The target is an FAD/FMN-containing dehydrogenase from Halothiobacillus sp., possibly just one domain of it.

Target sequence: MLRLLLASLFAFTLALSGPAAGVTIGDTLPELEFPTQHDEMRPFPGQAHWILFTGEKKTAELAQMALQDLTSEQMEALNLVYLMDISPMPSLITRMFMLPKMRELDYTVLLARESGLTDFMPREAGQITVIRLEEGRVASINFLSEATQLRELLGLPDHP

Starting binder sequence: MNLSPEDRELRRLFGAARRELRRYAERYRAAGLDPDPDNSRWFPADLLEEYQEGYAEFLERVA

This is the structural model for those sequences.
């Protein structure tokens, strides 16, 4: 008798839904602070209209290809905030090889250096996440696998 | 031997970075994961290549 009741109680715990996907349409983003590639703390999402997110080496390379001619003035005019999750990278390797190259970019990248800080971010393997915000709420979520798709979404001209 | 204090520190940092990469690779193997670069988003094997190139450039400069 008592053993049957314990089995039914544990069935409740096995019906747990899987981990929640990141934010969805209509949600707000968490208010956080991230360092830039220049070690300057910046608010996230701040006043962004566009959030660009990369959490993989491949997607970060695609974003760099798409944004290689972007200036800080253009980034500001778009109200674009770029968040990159580099927490899988070893800290010494990041400091010695990645950050010096990123400091040569004409635009700002926000860096998530600790595991779990970007769990709120929806993502698809091999794809860049682009979130449009309206009045601080998620209005659209796009997953892109090509640099030209990102440029078209942001309204940037074709590469020269 | 004839390294400046700055270059001796850089050599130490390369050694520490190599140990860091080994620990990452060991964690992958202990979890039963193949360190195939196509299966990893931030795969340590790719980072090892960047380390090796950087170390080779350092050795050439101080030669």

All structures and outcomes here are computed predictions, untested by experiment.

Q: The first trial makes the replacement Glu50Trp in the starting binder, which is the template until bettered. Is it worth synthesizing for tighter binding?

A: No, it is predicted to bind worse. Glu50, in the binder's second helix, forms a salt bridge with target Lys57. Neutral tryptophan cannot supply that pairing, which may be the cost in this setting. The variant has no reliable pose.

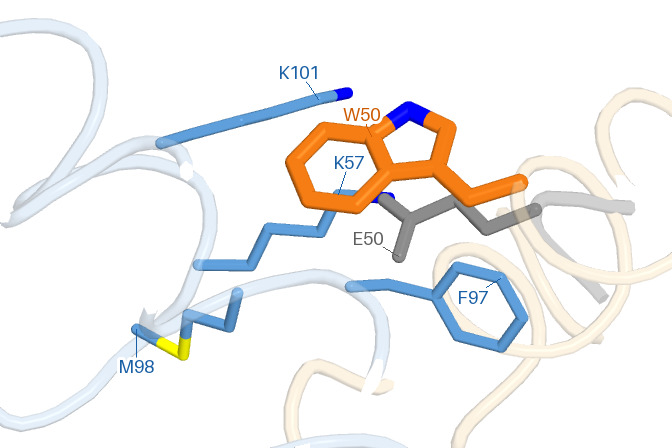
Glu50Trp overlaid on the template's pose, with the old side chain gray, the new one orange, and target Lys57, Phe97, Met98 and Lys101 blue. Only one of the repeated predictions is pictured each time, with dashes for its possible hydrogen bonds; the description keeps to bonds found in a majority of the models.

Q: Does Gln52Thr improve predicted binding, or is it a liability?

A: Neither; it looks neutral. Position 52 is also in the second helix, but neither side chain touches the target consistently.

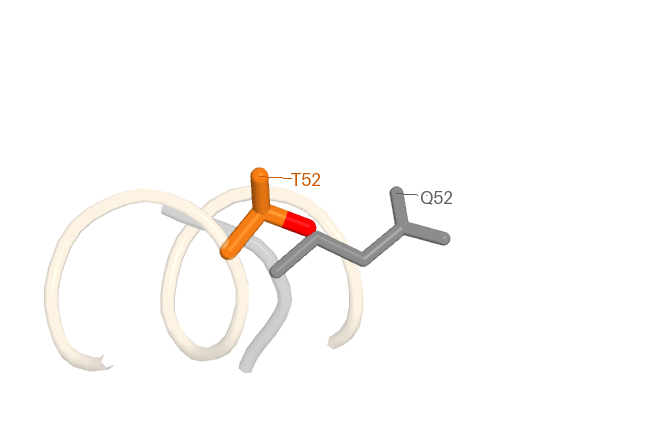
Gln52Thr, with no target residue near enough to draw.

Q: Would the Glu20Ile variant bind less well than the template?

A: Yes, less well by prediction. From the first helix, Glu20 rests against target Pro90 and Leu92 and hydrogen-bonds to the Leu92 backbone. Isoleucine's side chain cannot make that bond, a plausible reason the variant's placement becomes uncertain.

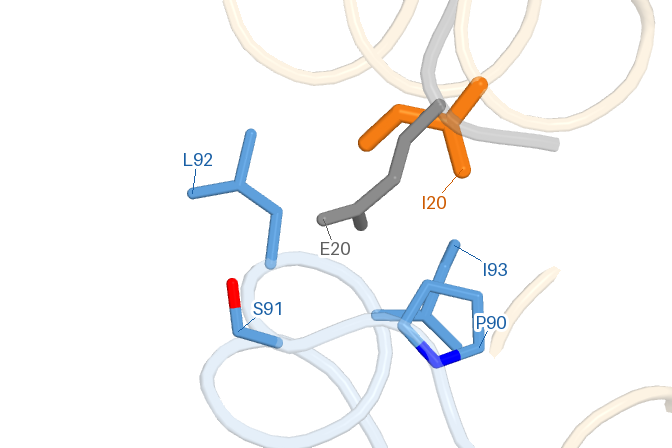
Glu20Ile overlaid on the template's pose, beside target Pro90, Ser91, Leu92 and Ile93.

Q: Is Glu50Val worth making for tighter binding?

A: No, weaker binding is expected. Valine gives up the salt bridge to target Lys57 and is poorly suited to helices. Either could matter, though no dependable pose emerges.

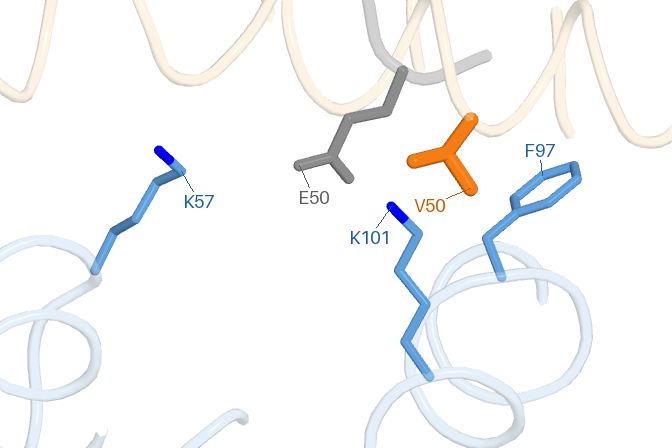
Glu50Val near target Lys57, Phe97 and Lys101.

Q: Do Phe14Tyr, Ala16Ile and Ala17Val together help or hinder?

A: They are a predicted liability. In the template's first helix, Phe14 lies against target Met96 and Phe97, Ala17 meets Leu92, and Ala16 grazes it. Added bulk or the new hydroxyl may disturb this hydrophobic fit, but the pose is uncertain and no single replacement can be blamed.

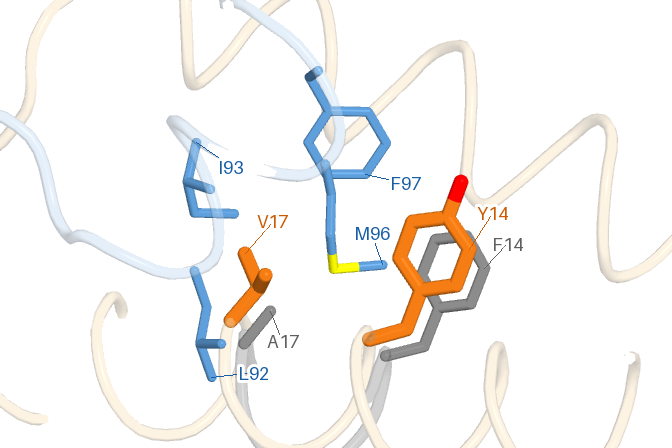
Ala17Val and Phe14Tyr overlaid on the template's pose, by target Leu92, Ile93, Met96 and Phe97.

Q: Would Tyr24Phe weaken binding relative to the template?

A: No, predicted binding is about the same. Tyr24, in the first helix, leans on target Pro90. Phenylalanine keeps the ring, suggesting the hydroxyl is dispensable, although the variant cannot be placed confidently.

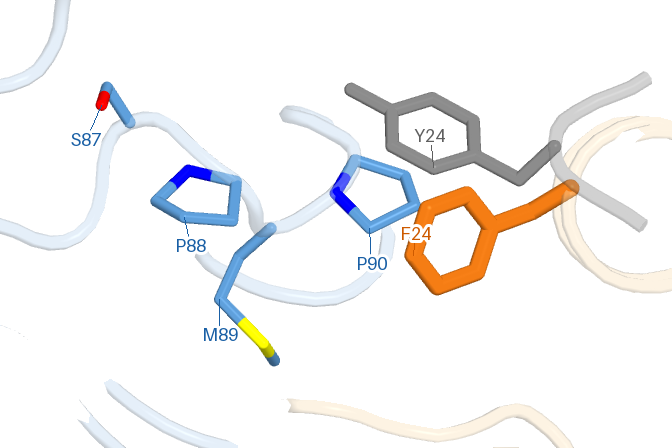
Tyr24Phe beside target Ser87, Pro88, Met89 and Pro90.

Q: Does Tyr51Asn merit synthesis as a tighter binder?

A: No, the prediction is worse. Tyr51, in the second helix, covers target Ile93 and Phe97. Small, polar asparagine probably cannot replace that broad ring, and no firm pose results.

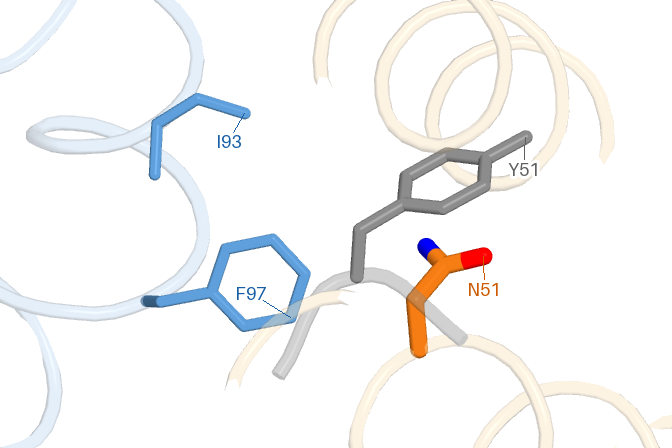
Tyr51Asn near target Ile93 and Phe97.

Q: Is Ala17Val alone an improvement or a liability?

A: A liability, as modelled. Binder Ala17 sits against target Leu92, where there may be little room beyond a methyl group. Valine's placement is unresolved, but this replacement is enough to hurt without its earlier companions.

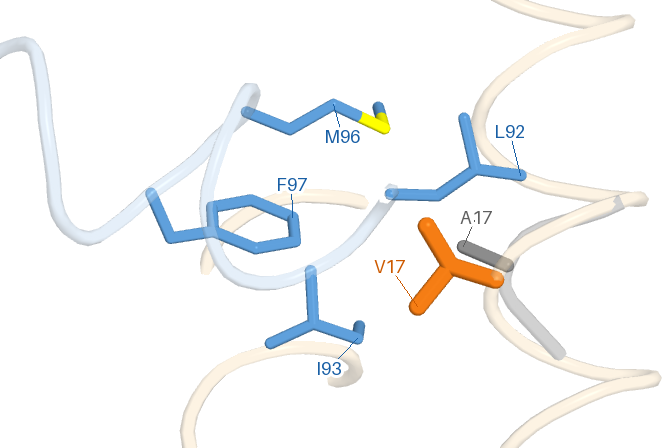
Ala17Val overlaid on the template's pose, among target Leu92, Ile93, Met96 and Phe97.

Q: Would Glu20Phe bind less well than the template?

A: Yes, it is expected to, and its pose is doubtful. Like isoleucine, phenylalanine cannot reproduce Glu20's hydrogen bond to the target's Leu92 backbone. Hydrophobic surface alone seems insufficient here.

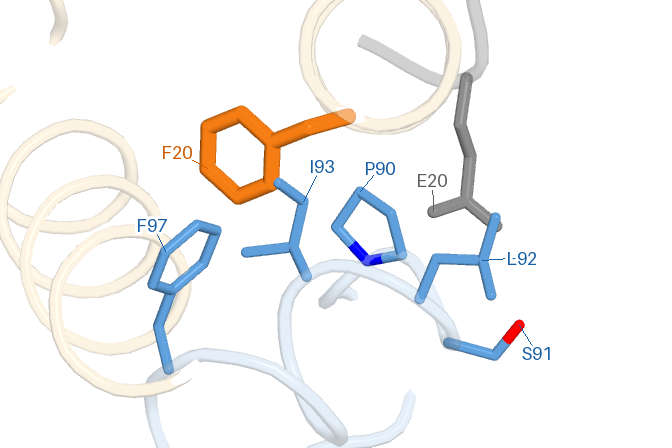
Glu20Phe overlaid on the template's pose, near target Pro90, Ser91, Leu92, Ile93 and Phe97.

Q: Is Tyr51Ile worth synthesizing for tighter binding?

A: No, it is predicted to bind worse and lacks a convincing pose. Isoleucine is hydrophobic yet loses as asparagine does, so covering target Ile93 and Phe97 may take a ring's reach and flatness.

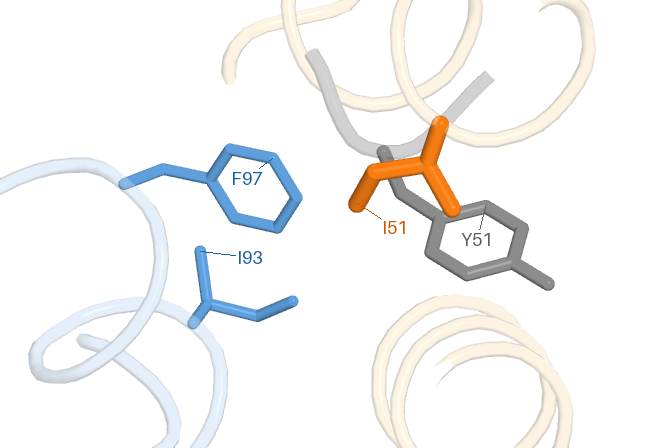
Tyr51Ile next to target Ile93 and Phe97.

Q: Do Leu13Ile, Glu50Ser and Gly54Asp together improve binding or impair it?

A: They are predicted to impair it. The set reshapes first-helix Leu13, which touches target Met96, removes the salt bridge to Lys57, and puts a charge where second-helix Gly54 brushes Phe97. Any could contribute, and the pose is unreliable.

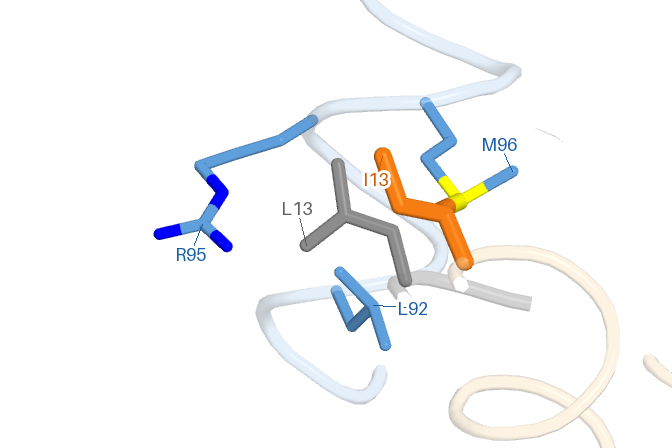
Leu13Ile near target Leu92, Arg95 and Met96.

Q: Would Pro35Glu bind less well than the template?

A: No, it is predicted to bind better and becomes the template. Neither residue at this binder loop position makes lasting target contact. Binder Arg41 even loses its packing against target Glu56, as does Trp42 against Ile86 and Pro88. The contacts do not explain the gain, though removing proline may let the loop settle differently.

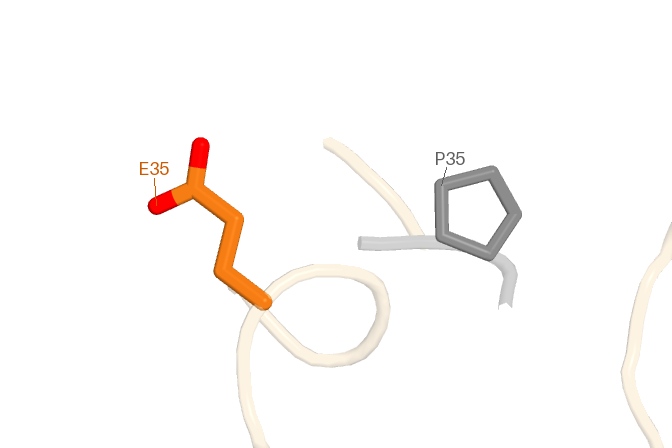
Pro35Glu, with the old binder overlaid on the new pose and no target residue within drawing range.

Q: Is a variant combining Arg27Ala, Ser40Asp and Glu50Trp worth making?

A: Yes, predicted binding improves, and all three enter the template. Glu50, by now paired with target Lys101, gives way to a tryptophan nestled against Met89, Phe97 and Met98. In the binder loop, Asp40 keeps serine's backbone bond to target Lys57 and gains a salt bridge to Lys58, but trades a hydrogen bond to Glu56 for an approach between like charges. First-helix position 27 has no steady contact either way, while binder Leu21 loses its packing on Ile93.

Trp50 loses alone in the starting binder, so its value seems to depend on context. No single replacement can take the credit.

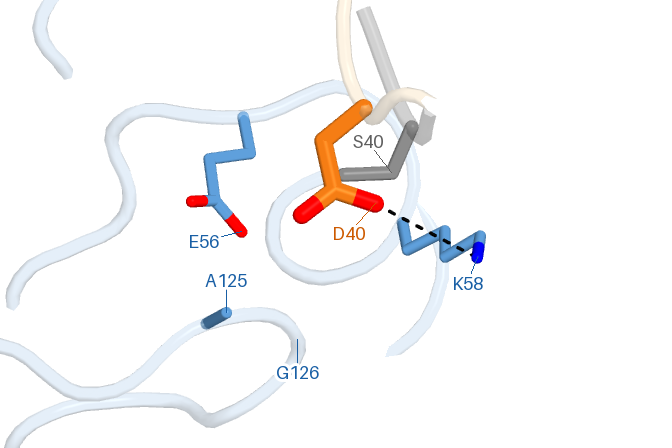
Ser40Asp near target Glu56, Lys58, Ala125 and Gly126.

Q: Does Arg41Asn help binding or harm it?

A: Neither; the prediction hardly moves, so Arg41 stays. In the binder loop, arginine only skims target Lys57 and Pro88. Asparagine hydrogen-bonds to the Lys57 backbone without evident benefit.

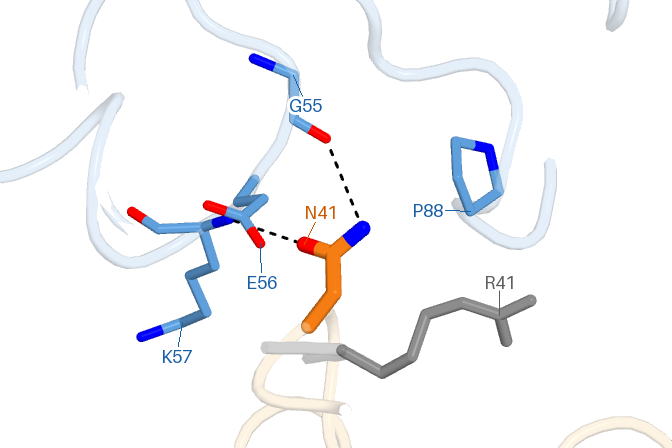
Arg41Asn beside target Gly55, Glu56, Lys57 and Pro88.

Q: Would Phe43Pro bind less well than the template?

A: No, it is expected to bind better and joins the template. Phe43 scarcely reaches target Lys57, whereas proline packs against it. Binder Asp40 also gains packing on Lys57 and hydrogen bonds to the backbones of Lys57 and Lys58, although Leu47 leaves target Pro90. Proline's rigidity may hold the binder loop in a useful shape.

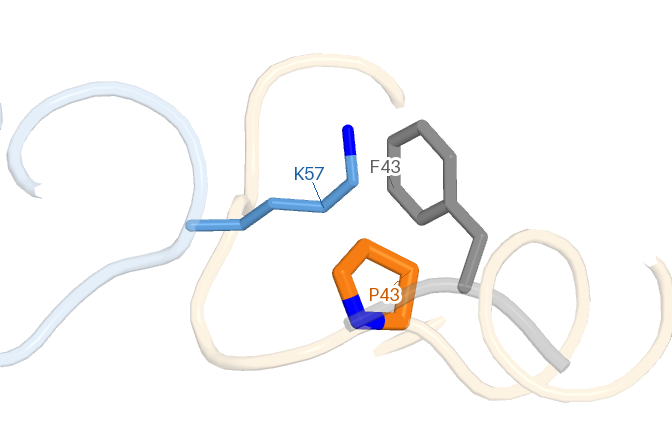
Phe43Pro beside target Lys57.

Q: Is Leu21Met worth synthesizing for tighter binding?

A: Probably not; predicted binding looks unchanged, so Leu21 stays. This first-helix leucine again rests on target Ile93, which methionine only grazes. Binder Trp50 picks up Ile93 and Leu47 regains Pro90, perhaps offsetting losses in the loop, where Asp40 drops a hydrogen bond to Lys57 and nears Glu56, and Trp42 leaves Ile86 and Pro88.

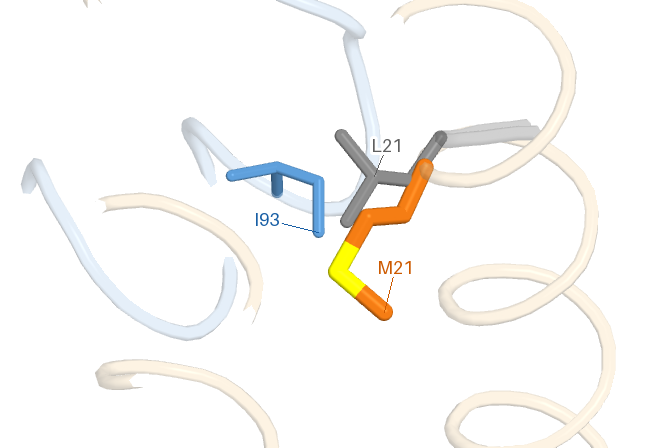
Leu21Met beside target Ile93.

Q: Are Leu13Met, Pro43Gln and Tyr51Phe together an improvement or a liability?

A: A predicted liability. Binder Met13 and Phe51 preserve contact with target Met96 and Phe97 respectively, but Gln43 hardly meets Lys57. Binder Asp40 loses the Lys57 and Lys58 contacts that arrived with proline, instead approaching Glu56 and bonding to the Gly126 backbone. That suggests the loop is responsible, though the replacements are not separated.

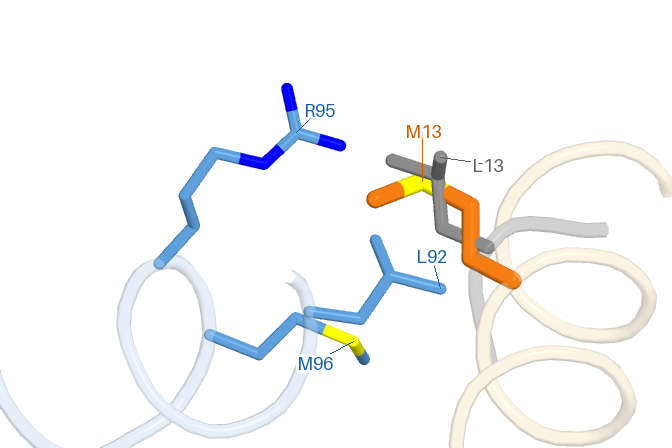
Leu13Met near target Leu92, Arg95 and Met96.

Q: Would Phe14Tyr, Ala16Leu and Ala17Leu together bind less well than the template?

A: Yes, far less well by prediction. Binder Tyr14 retains target Met96 and Phe97, and Leu16 still only brushes Leu92. Leu17 extends from Leu92 to Ile93, Met96 and Phe97, and Trp50 gains Ile93. However, binder Glu20 and Asp40 lose hydrogen bonds to the Ser91 and Lys57 backbones respectively, and Tyr51 leaves Phe97. Bulk at 17 may wedge the partners out of alignment, consistent with Ala17Val, but leucine is not tested alone.

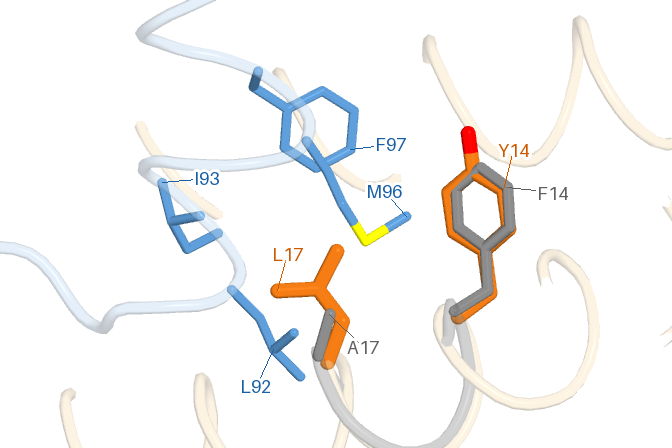
Ala17Leu and Phe14Tyr against target Leu92, Ile93, Met96 and Phe97.

The best design carries Arg27Ala, Pro35Glu, Ser40Asp, Phe43Pro and Glu50Trp. It is predicted to bind far better than the start, with a confidently modelled interface.

Final binder sequence: MNLSPEDRELRRLFGAARRELRRYAEAYRAAGLDEDPDNDRWPPADLLEWYQEGYAEFLERVA

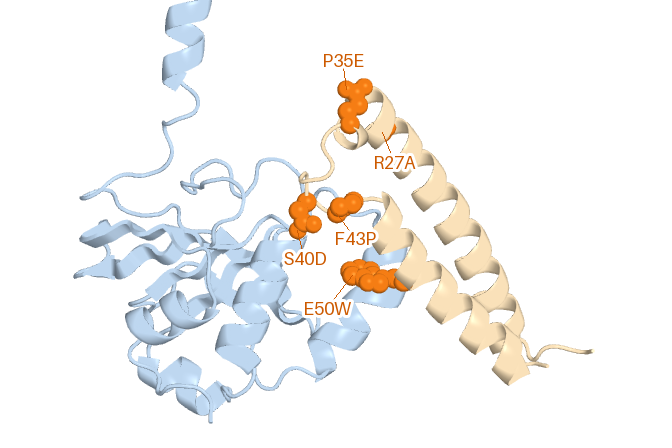
The final complex, with the target pale blue, the binder pale orange, and side chains that differ from the start as orange spheres.

The predictions favor hydrophobic cover for the target's Met89 to Met98 stretch. Binder Leu13 and Phe14 meet Met96, Leu21 and Leu47 meet Ile93, and aromatics at 14, 50 and 51 gather around Phe97, with Trp50 favored only alongside other replacements. Position 17 appears to need a small side chain, 20 a hydrogen-bonding glutamate for the target's Ser91 and Leu92 backbone, and 24 tolerates either ring tried beside Pro90.

Around target Lys57 and Lys58, the models favor binder Asp40 for hydrogen bonds, Pro43 for packing and Asp46 for a salt bridge. Binder Trp42, never varied, spans a broad pocket including Met84, Ile86, Met89 and Met98. Glu35 is favored for reasons the contacts leave open. The predictions argue against bulk at 17, hydrophobic replacements at 20, losing the ring at 51, and removing Glu50's charge without compensating contacts.